Mutations in a minibinder against the ATP synthase epsilon chain

The target was the ATP synthase epsilon chain: MATMQCDVVSVKESIYSGQVTMLIAKGAGGELGILPGHAPLVTLLQPGPIRVQLENGTEEIVYVSGGVLEVQPHVVTVLADTAIRADNLDEAAILEARKNAEQLLANQKSDLDSAAALASLSEISGQLETIRKIKNRAL

The starting binder had this sequence: MDEAARELREFFKDERRRFLAMMELILRQQPSPEEAAEQLRIFVDVFRALIRLDRDFREYLRRNR

This is the structural model for those sequences.
């Protein structure tokens, strides 16, 4: 089974590094599946899960706040401002943040408040999607 | 001294955030795939180098406490 080096790196630290058989991510134009040997590509990522599949059949899942995906034939790199392993996401805190962002949007005083609320809701949606992925995997 | 080390690490973290923001800005211009790969390769390499630098710096601090 062919593999490629995968690095998921945030502004703060390296989150994942290892050999993988596939990477699945939310690109700007939709979901992307990257296999070893893929042609070079650099693209924007939407907030959401990065799923990497390992040779032993297991899957690692990392939430990213967005960022950049760089693909080379034997190396794939995810660069993000924020990256958190899915197991470390706090669902209760995420649901509270959603409620606050929805209230801010409903009571907006300016276009800047609306933009901030919408950006927050996008990240929250990605975090919830990531939680759903790990819950479905673990069964 | 510990405060100075913390400030230096924050400075390099802000530089990494800046590099990421620059890459995102370039990609929002929707360059061709060839242009994106060429223009952004150095940014990716620098970002990774800055992560390695922070790791080595933390290890230095741990060894010399």
């Amino acid at each position: 089974m062919a593999t490629m080096q995968c690095d998921v790196v945030s502004v703060k630290e390296s989150i994942y590094s290892g050999q993988v058989t596939m990477l699945i991510a939310k690109g700007a134009g939709g979901e992307l599946g990257i296999l070893p040997g893929h042609a070079p590509l650099v693209t924007l990522l939407q907030p959401g899960p990065i799923r990497v599949q390992l040779e032993n059949g297991t899957e690692e899942i990392v939430y990213v706040s967005g960022g950049v995906l760089e693909v080379q034939p034997h190396v794939v790199t995810v660069l993000a401002d924020t990256a958190i392993r899915a197991d470390n996401l706090d669902e209760a805190a995420i649901l509270e943040a959603r409620k606050n962002a929805e209230q801010l949007l409903a009571n907006q005083k300016s276009d800047l408040d609306s933009a901030a609320a919408l950006a927050s809701l996008s990240e929250i949606s990605g975090q919830l999607e990531t939680i759903r992925k790990i819950k479905n995997r673990a069964l | 001294m510990d405060e100075a080390a913390r400030e230096l690490r924050e400075f390099f973290k802000d530089e990494r955030r800046r590099f990421l923001a620059m890459m995102e800005l370039i990609l929002r211009q929707q360059p061709s795939p060839e242009e994106a790969a060429e223009q952004l390769r150095i940014f990716v390499d620098v970002f990774r180098a800055l992560i390695r630098l922070d790791r080595d710096f933390r290890e230095y601090l741990r060894r010399n406490r």

All structures and binding outcomes described here were predicted by computation rather than measured.

The first candidate carried V44T+R48K, both in the binder's second helix, and was predicted to improve binding. Val44 had rested against the target's Glu70 and Leu79; threonine kept both and added Thr77. Lys48 preserved the arginine's salt bridge to target Asp7 and hydrogen bond to Thr77, and also reached Val9. Threonine is shaped like valine but has a hydroxyl, which may suit this partly polar patch, although neither mutation could be credited alone. The candidate became the current lead.

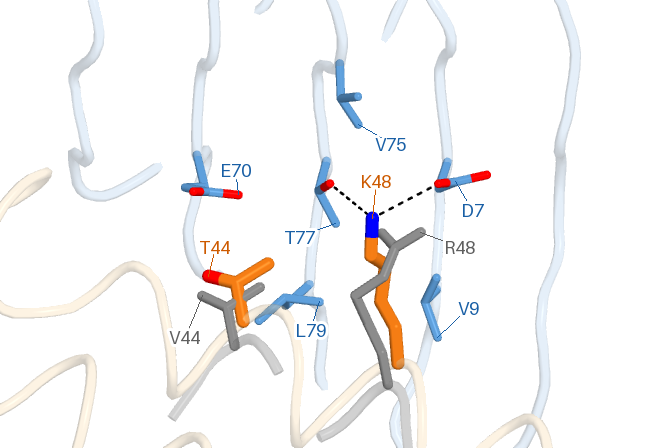
V44T+R48K near target Asp7, Val9, Glu70, Thr77 and Leu79, with old side chains gray, new ones orange and target residues blue. In every panel, a dashed line is a polar contact in that particular model; the description keeps to bonds found in a majority of the models.

I51V, further along the second helix, gave a predicted gain and was kept. Ile51 had touched the target's Val9, Val11, Glu13 and Ser14, whereas valine met only Val9 and Glu13. Fewer contacts did not in themselves explain the gain; perhaps the smaller side chain fitted more easily against the target's strands.

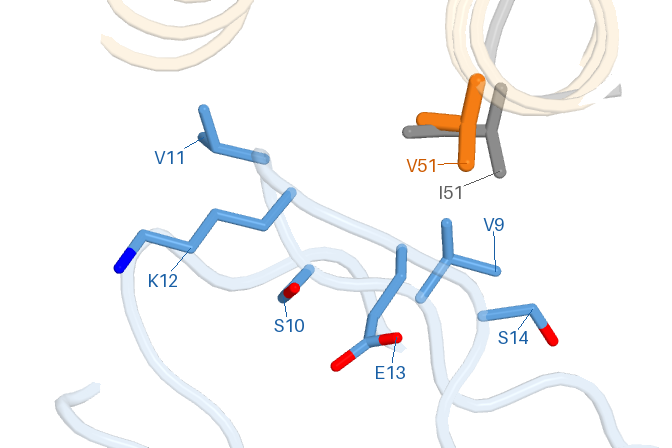
I51V beside the target segment from Val9 to Ser14.

With K13E+T44A, the modelled interaction became much weaker, and the pair was dropped. In the binder's first helix, Glu13 stayed against target Lys12 but lost the lysine's contact with Val11. Ala44 retained target Glu70 while giving up Thr77 and Leu79. Alanine may have left a gap over the sheet, but this candidate could not separate that effect from the charge reversal.

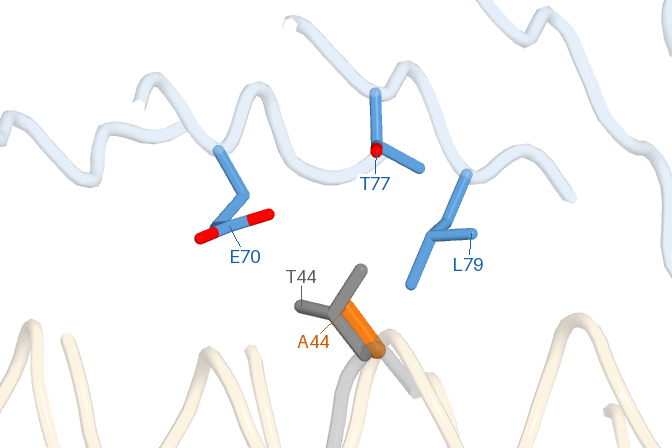
T44A with target Glu70, Thr77 and Leu79.

T44W was far inferior to the current lead by the score. Threonine had fitted among the target's Glu70, Thr77 and Leu79, but with tryptophan the binder could not be placed reliably, so there were no new contacts to interpret. The indole ring was plausibly too large for the space between helix and sheet.

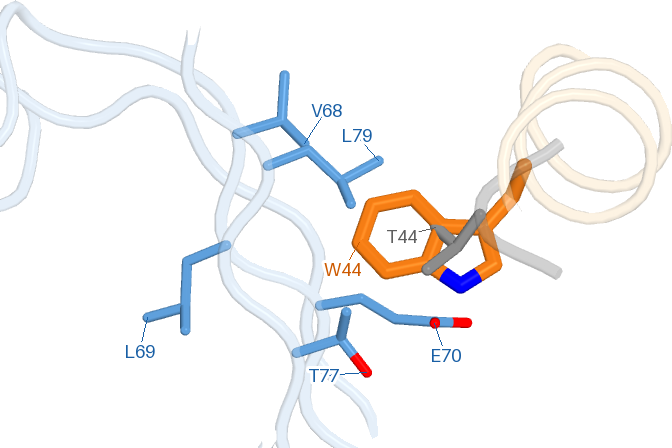
T44W with target Val68, Glu70, Thr77 and Leu79.

L40M, in the second helix, raised predicted affinity and joined the current lead. Both leucine and methionine lay against target Val42. Elsewhere, the binder's Leu20 and Met23 lost touch with target Val68, and its Leu27 with target Thr43. The contacts offered no clear reason for the gain, though an unbranched, flexible methionine may adapt better to the surface of Val42.

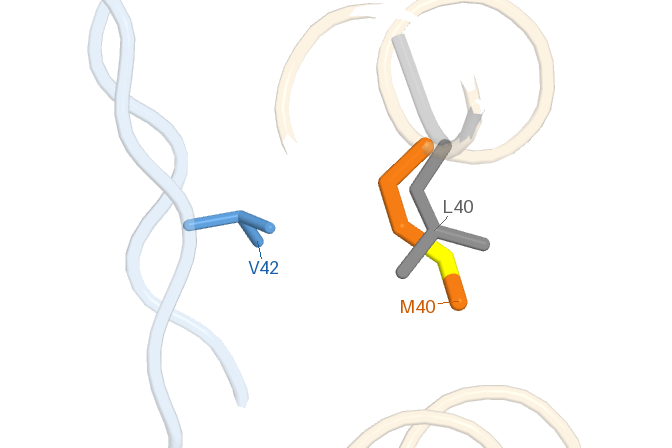
L40M next to target Val42.

R16K, in the first helix, was predicted to impair binding severely and was discarded. Like arginine, lysine leaned on target Val11 and donated a hydrogen bond to its backbone. Other contacts shifted, however: the binder regained packing at target Val68, while its Lys13, Arg17 and Arg41 lost packing against target Lys12, Asp81 and Gln72, respectively. Arginine's longer reach and flat guanidinium group may have supported a geometry that positive charge alone could not.

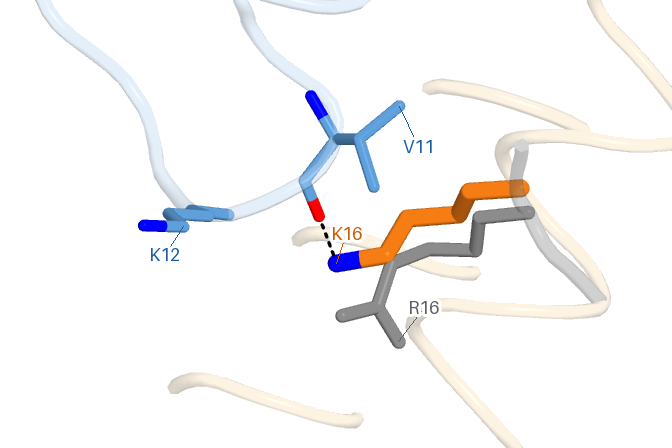
R16K beside target Val11 and Lys12.

K13E on its own left predicted affinity about the same, and the current lead kept lysine. Glutamate again lost target Val11 and stayed against Lys12, suggesting that this position mattered little. By inference, T44A was the likelier cause of the earlier loss with K13E+T44A, although that pair was tested before L40M.

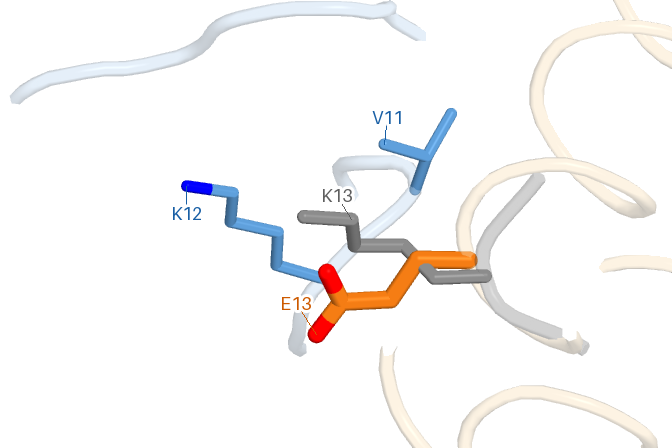
K13E beside target Val11 and Lys12.

A37R+M40V, both in the second helix, produced a predicted loss and was not adopted. Ala37 had only grazed target Val42 and Gln72, whereas arginine settled against Pro40 and Val42. The binder's Val40 kept target Val42 and added Glu70, but its Lys13 and Arg41 parted from target Lys12 and Gln72. A short, beta-branched valine may have replaced methionine poorly, though the two mutations were not separated.

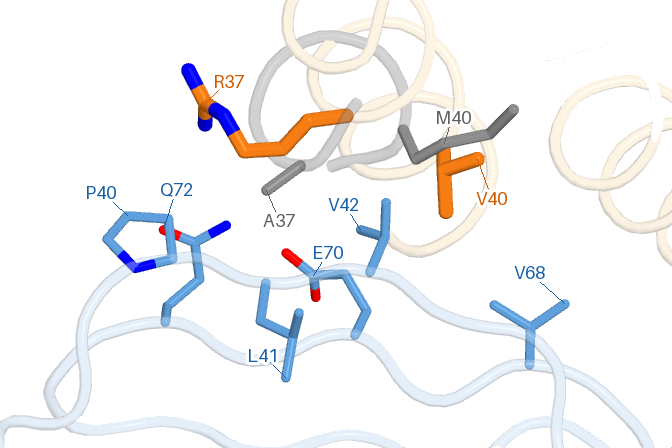
A37R+M40V near target Pro40, Val42, Glu70 and Gln72.

R16L made the modelled interaction much weaker, so arginine stayed. Leucine still touched target Val11, but its hydrocarbon side chain could not donate the hydrogen bond to that residue's backbone. This probably contributed, although lysine had shown that keeping the bond was not sufficient.

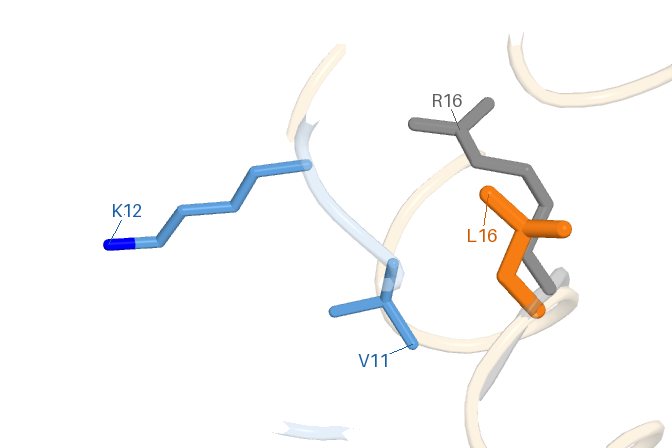
R16L with target Val11 and Lys12.

For R16M, predicted affinity was far lower than for the current lead. Methionine also packed against target Val11 without the hydrogen bond, and the binder's Lys13 and Arg41 lost their contacts with target Lys12 and Gln72. Together, the three replacements suggested that this target loop favored arginine's particular combination of length, shape and hydrogen bond donors.

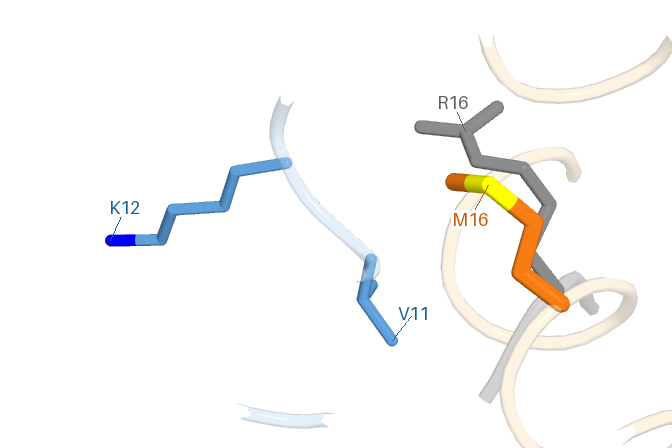
R16M with target Val11 and Lys12.

E24L, in the first helix, made no appreciable difference by the score and was not carried forward. Glutamate had lain against target Leu44; leucine did the same and also reached Gly67. Matching a hydrophobic neighbor with a hydrophobic side chain often helps, but here the extra contact apparently added little.

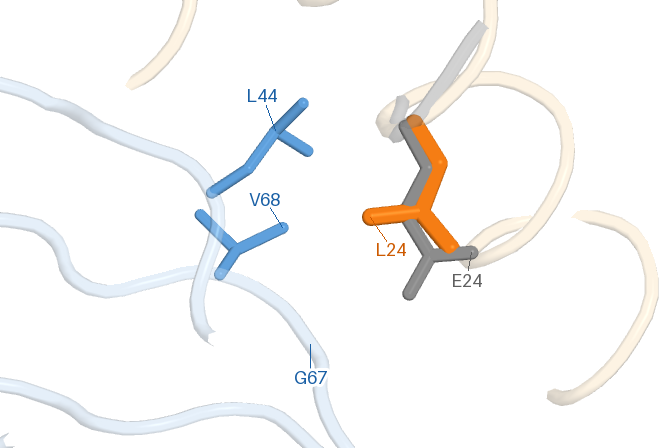
E24L near target Leu44, Gly67 and Val68.

K48N brought a large predicted loss and was rejected. Lys48 had formed a salt bridge with target Asp7 and a hydrogen bond with Thr77. Asparagine, shorter and uncharged, made no lasting contact with the target, and the binder adopted a different pose. The lysine therefore seemed to help fix the binder's position on the sheet.

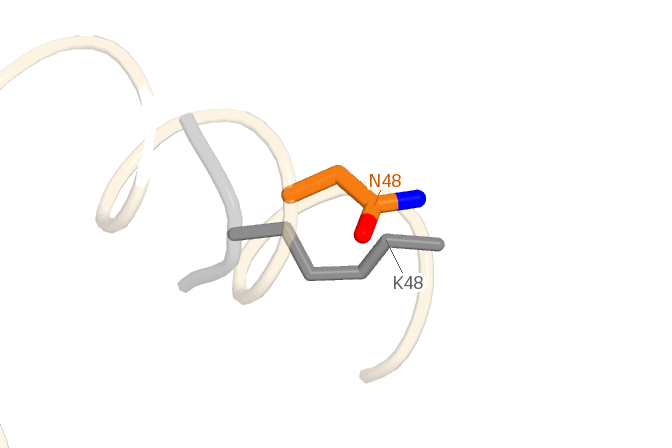
K48N, with the old binder laid onto the new pose and no target residue close enough to draw.

The T44K candidate was inferior by the score, and threonine was retained. Lysine gained a salt bridge to target Glu70 and kept Thr77, but no longer touched Leu79. The binder's Met40 spread onto target Val68, Glu70 and Leu79, while its Met23 and Lys48 lost packing against target Leu79 and Asp7, respectively. The new charge pair apparently did not repay the disturbance around it.

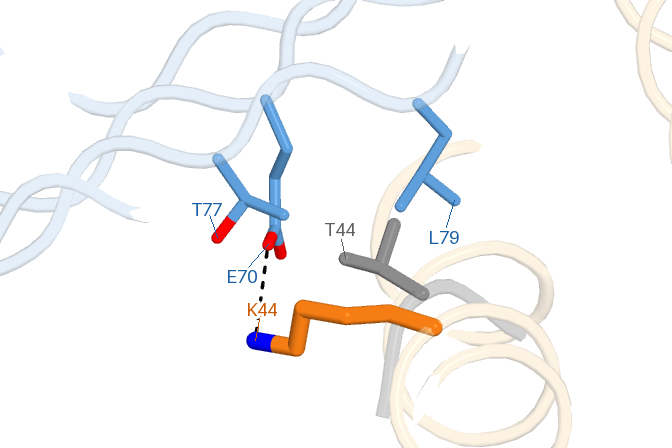
T44K among target Glu70, Thr77 and Leu79.

K48M was predicted to impair binding greatly, leaving the current lead unchanged. Methionine approaches lysine in length, yet it held neither target Asp7 nor Thr77, found no other stable partner, and came with an altered pose. Taken with K48N, this pointed to a need for a positive group at the end of a long side chain.

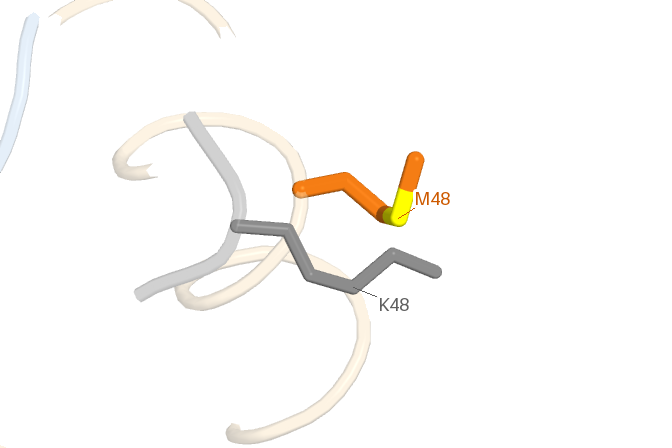
K48M, with the old binder superimposed on the new pose and no target residue within drawing distance.

T44W, now tested in the lead containing Met40, again gave a large predicted loss. Threonine's packing against target Glu70, Thr77 and Leu79 gave way to a complex with no dependable arrangement. The flexible methionine a helical turn away did not appear to make room for the ring.

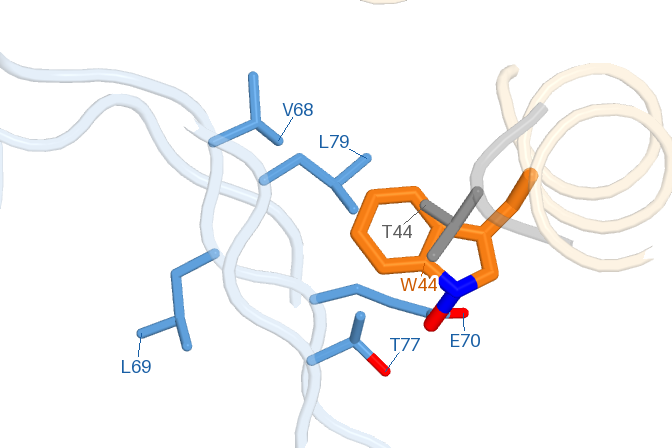
T44W near target Val68, Glu70, Thr77 and Leu79.

K13E+A37R came out about level with the current lead by the score and was set aside. The binder's Glu13 touched target Lys12 without Val11, as before. Where alanine had made only glancing contact, Arg37 lay against target Pro40 and hydrogen bonded to its backbone. Since K13E alone had been neutral, this added bond seemed to be worth little.

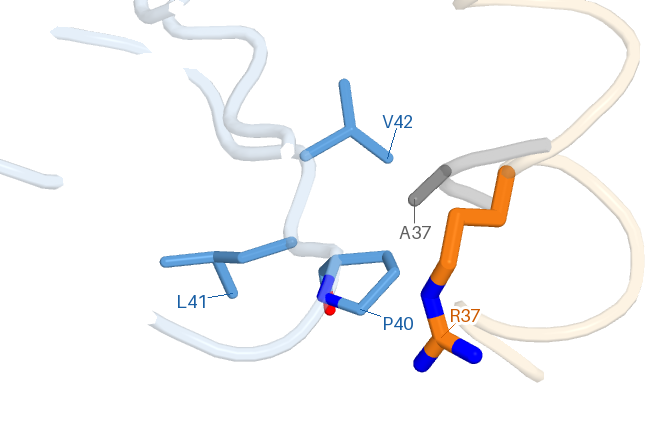
A37R beside target Pro40, Leu41 and Val42.

With K13E+M40V, predicted affinity was much lower, and neither mutation was kept. The binder's Glu13 again lost target Val11, while Val40 touched target Val42 as methionine had. Contacts with target Val68 and Thr43 returned elsewhere, and binder Arg41 left target Gln72. M40V was the likelier cause, since both candidates containing it lost ground while its partners were tolerated together. Valine's shorter reach or lower helix propensity could account for that, but it was never tested alone.

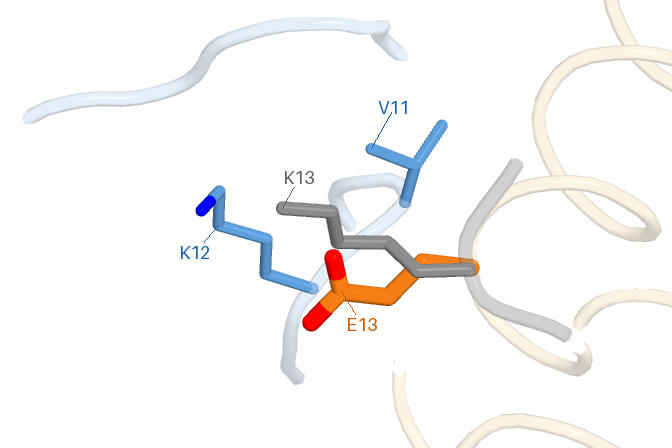
K13E with target Val11 and Lys12.

E34R, in the second helix, left the modelled interaction essentially unchanged and was not retained. Glutamate had no consistent contact with the target, and arginine merely brushed target Pro40. The position was probably too peripheral for its charge to matter.

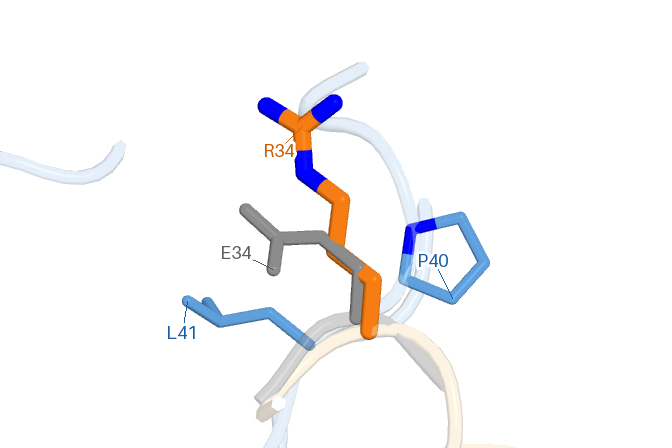
E34R near target Pro40 and Leu41.

The best design overall carried L40M+V44T+R48K+I51V. It was far superior to the starting binder by the score, and its interface was predicted with confidence.

Its sequence was: MDEAARELREFFKDERRRFLAMMELILRQQPSPEEAAEQMRIFTDVFKALVRLDRDFREYLRRNR

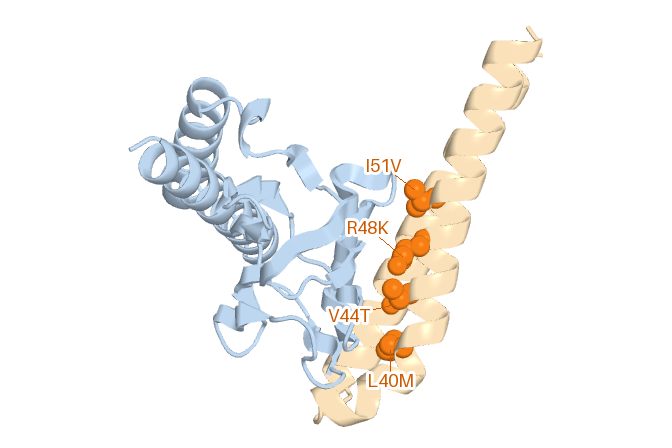
The whole final complex, with the target pale blue, the binder pale orange and the side chains that differ from the start as orange spheres.

The predictions favored a binder with two polar anchors. One was Arg16, hydrogen bonded to the backbone of target Val11, where lysine, leucine and methionine were all poor substitutes. The other was a long, positive side chain at position 48, lysine in the best design, engaging target Asp7 and Thr77. The binder's Leu20, Met23, Leu27 and Phe47 covered a hydrophobic surface that included target Val9, Val11, Val42, Leu44, Val68 and Leu79, and its Arg17 paired with target Asp81. Those binder residues were never mutated, so their importance was inferred from contacts alone.

Along the second helix, the predictions preferred flexible methionine at 40, compact threonine at 44, and valine over isoleucine at 51. The changes tried at binder positions 13, 24, 34 and 37 appeared to offer little. The choices to avoid were replacing Arg16, removing the charge at 48, placing tryptophan or lysine at 44, and probably shortening 44 to alanine or 40 to valine. On this target, the predictions favored intact anchors and well-fitting side chains over additional contacts.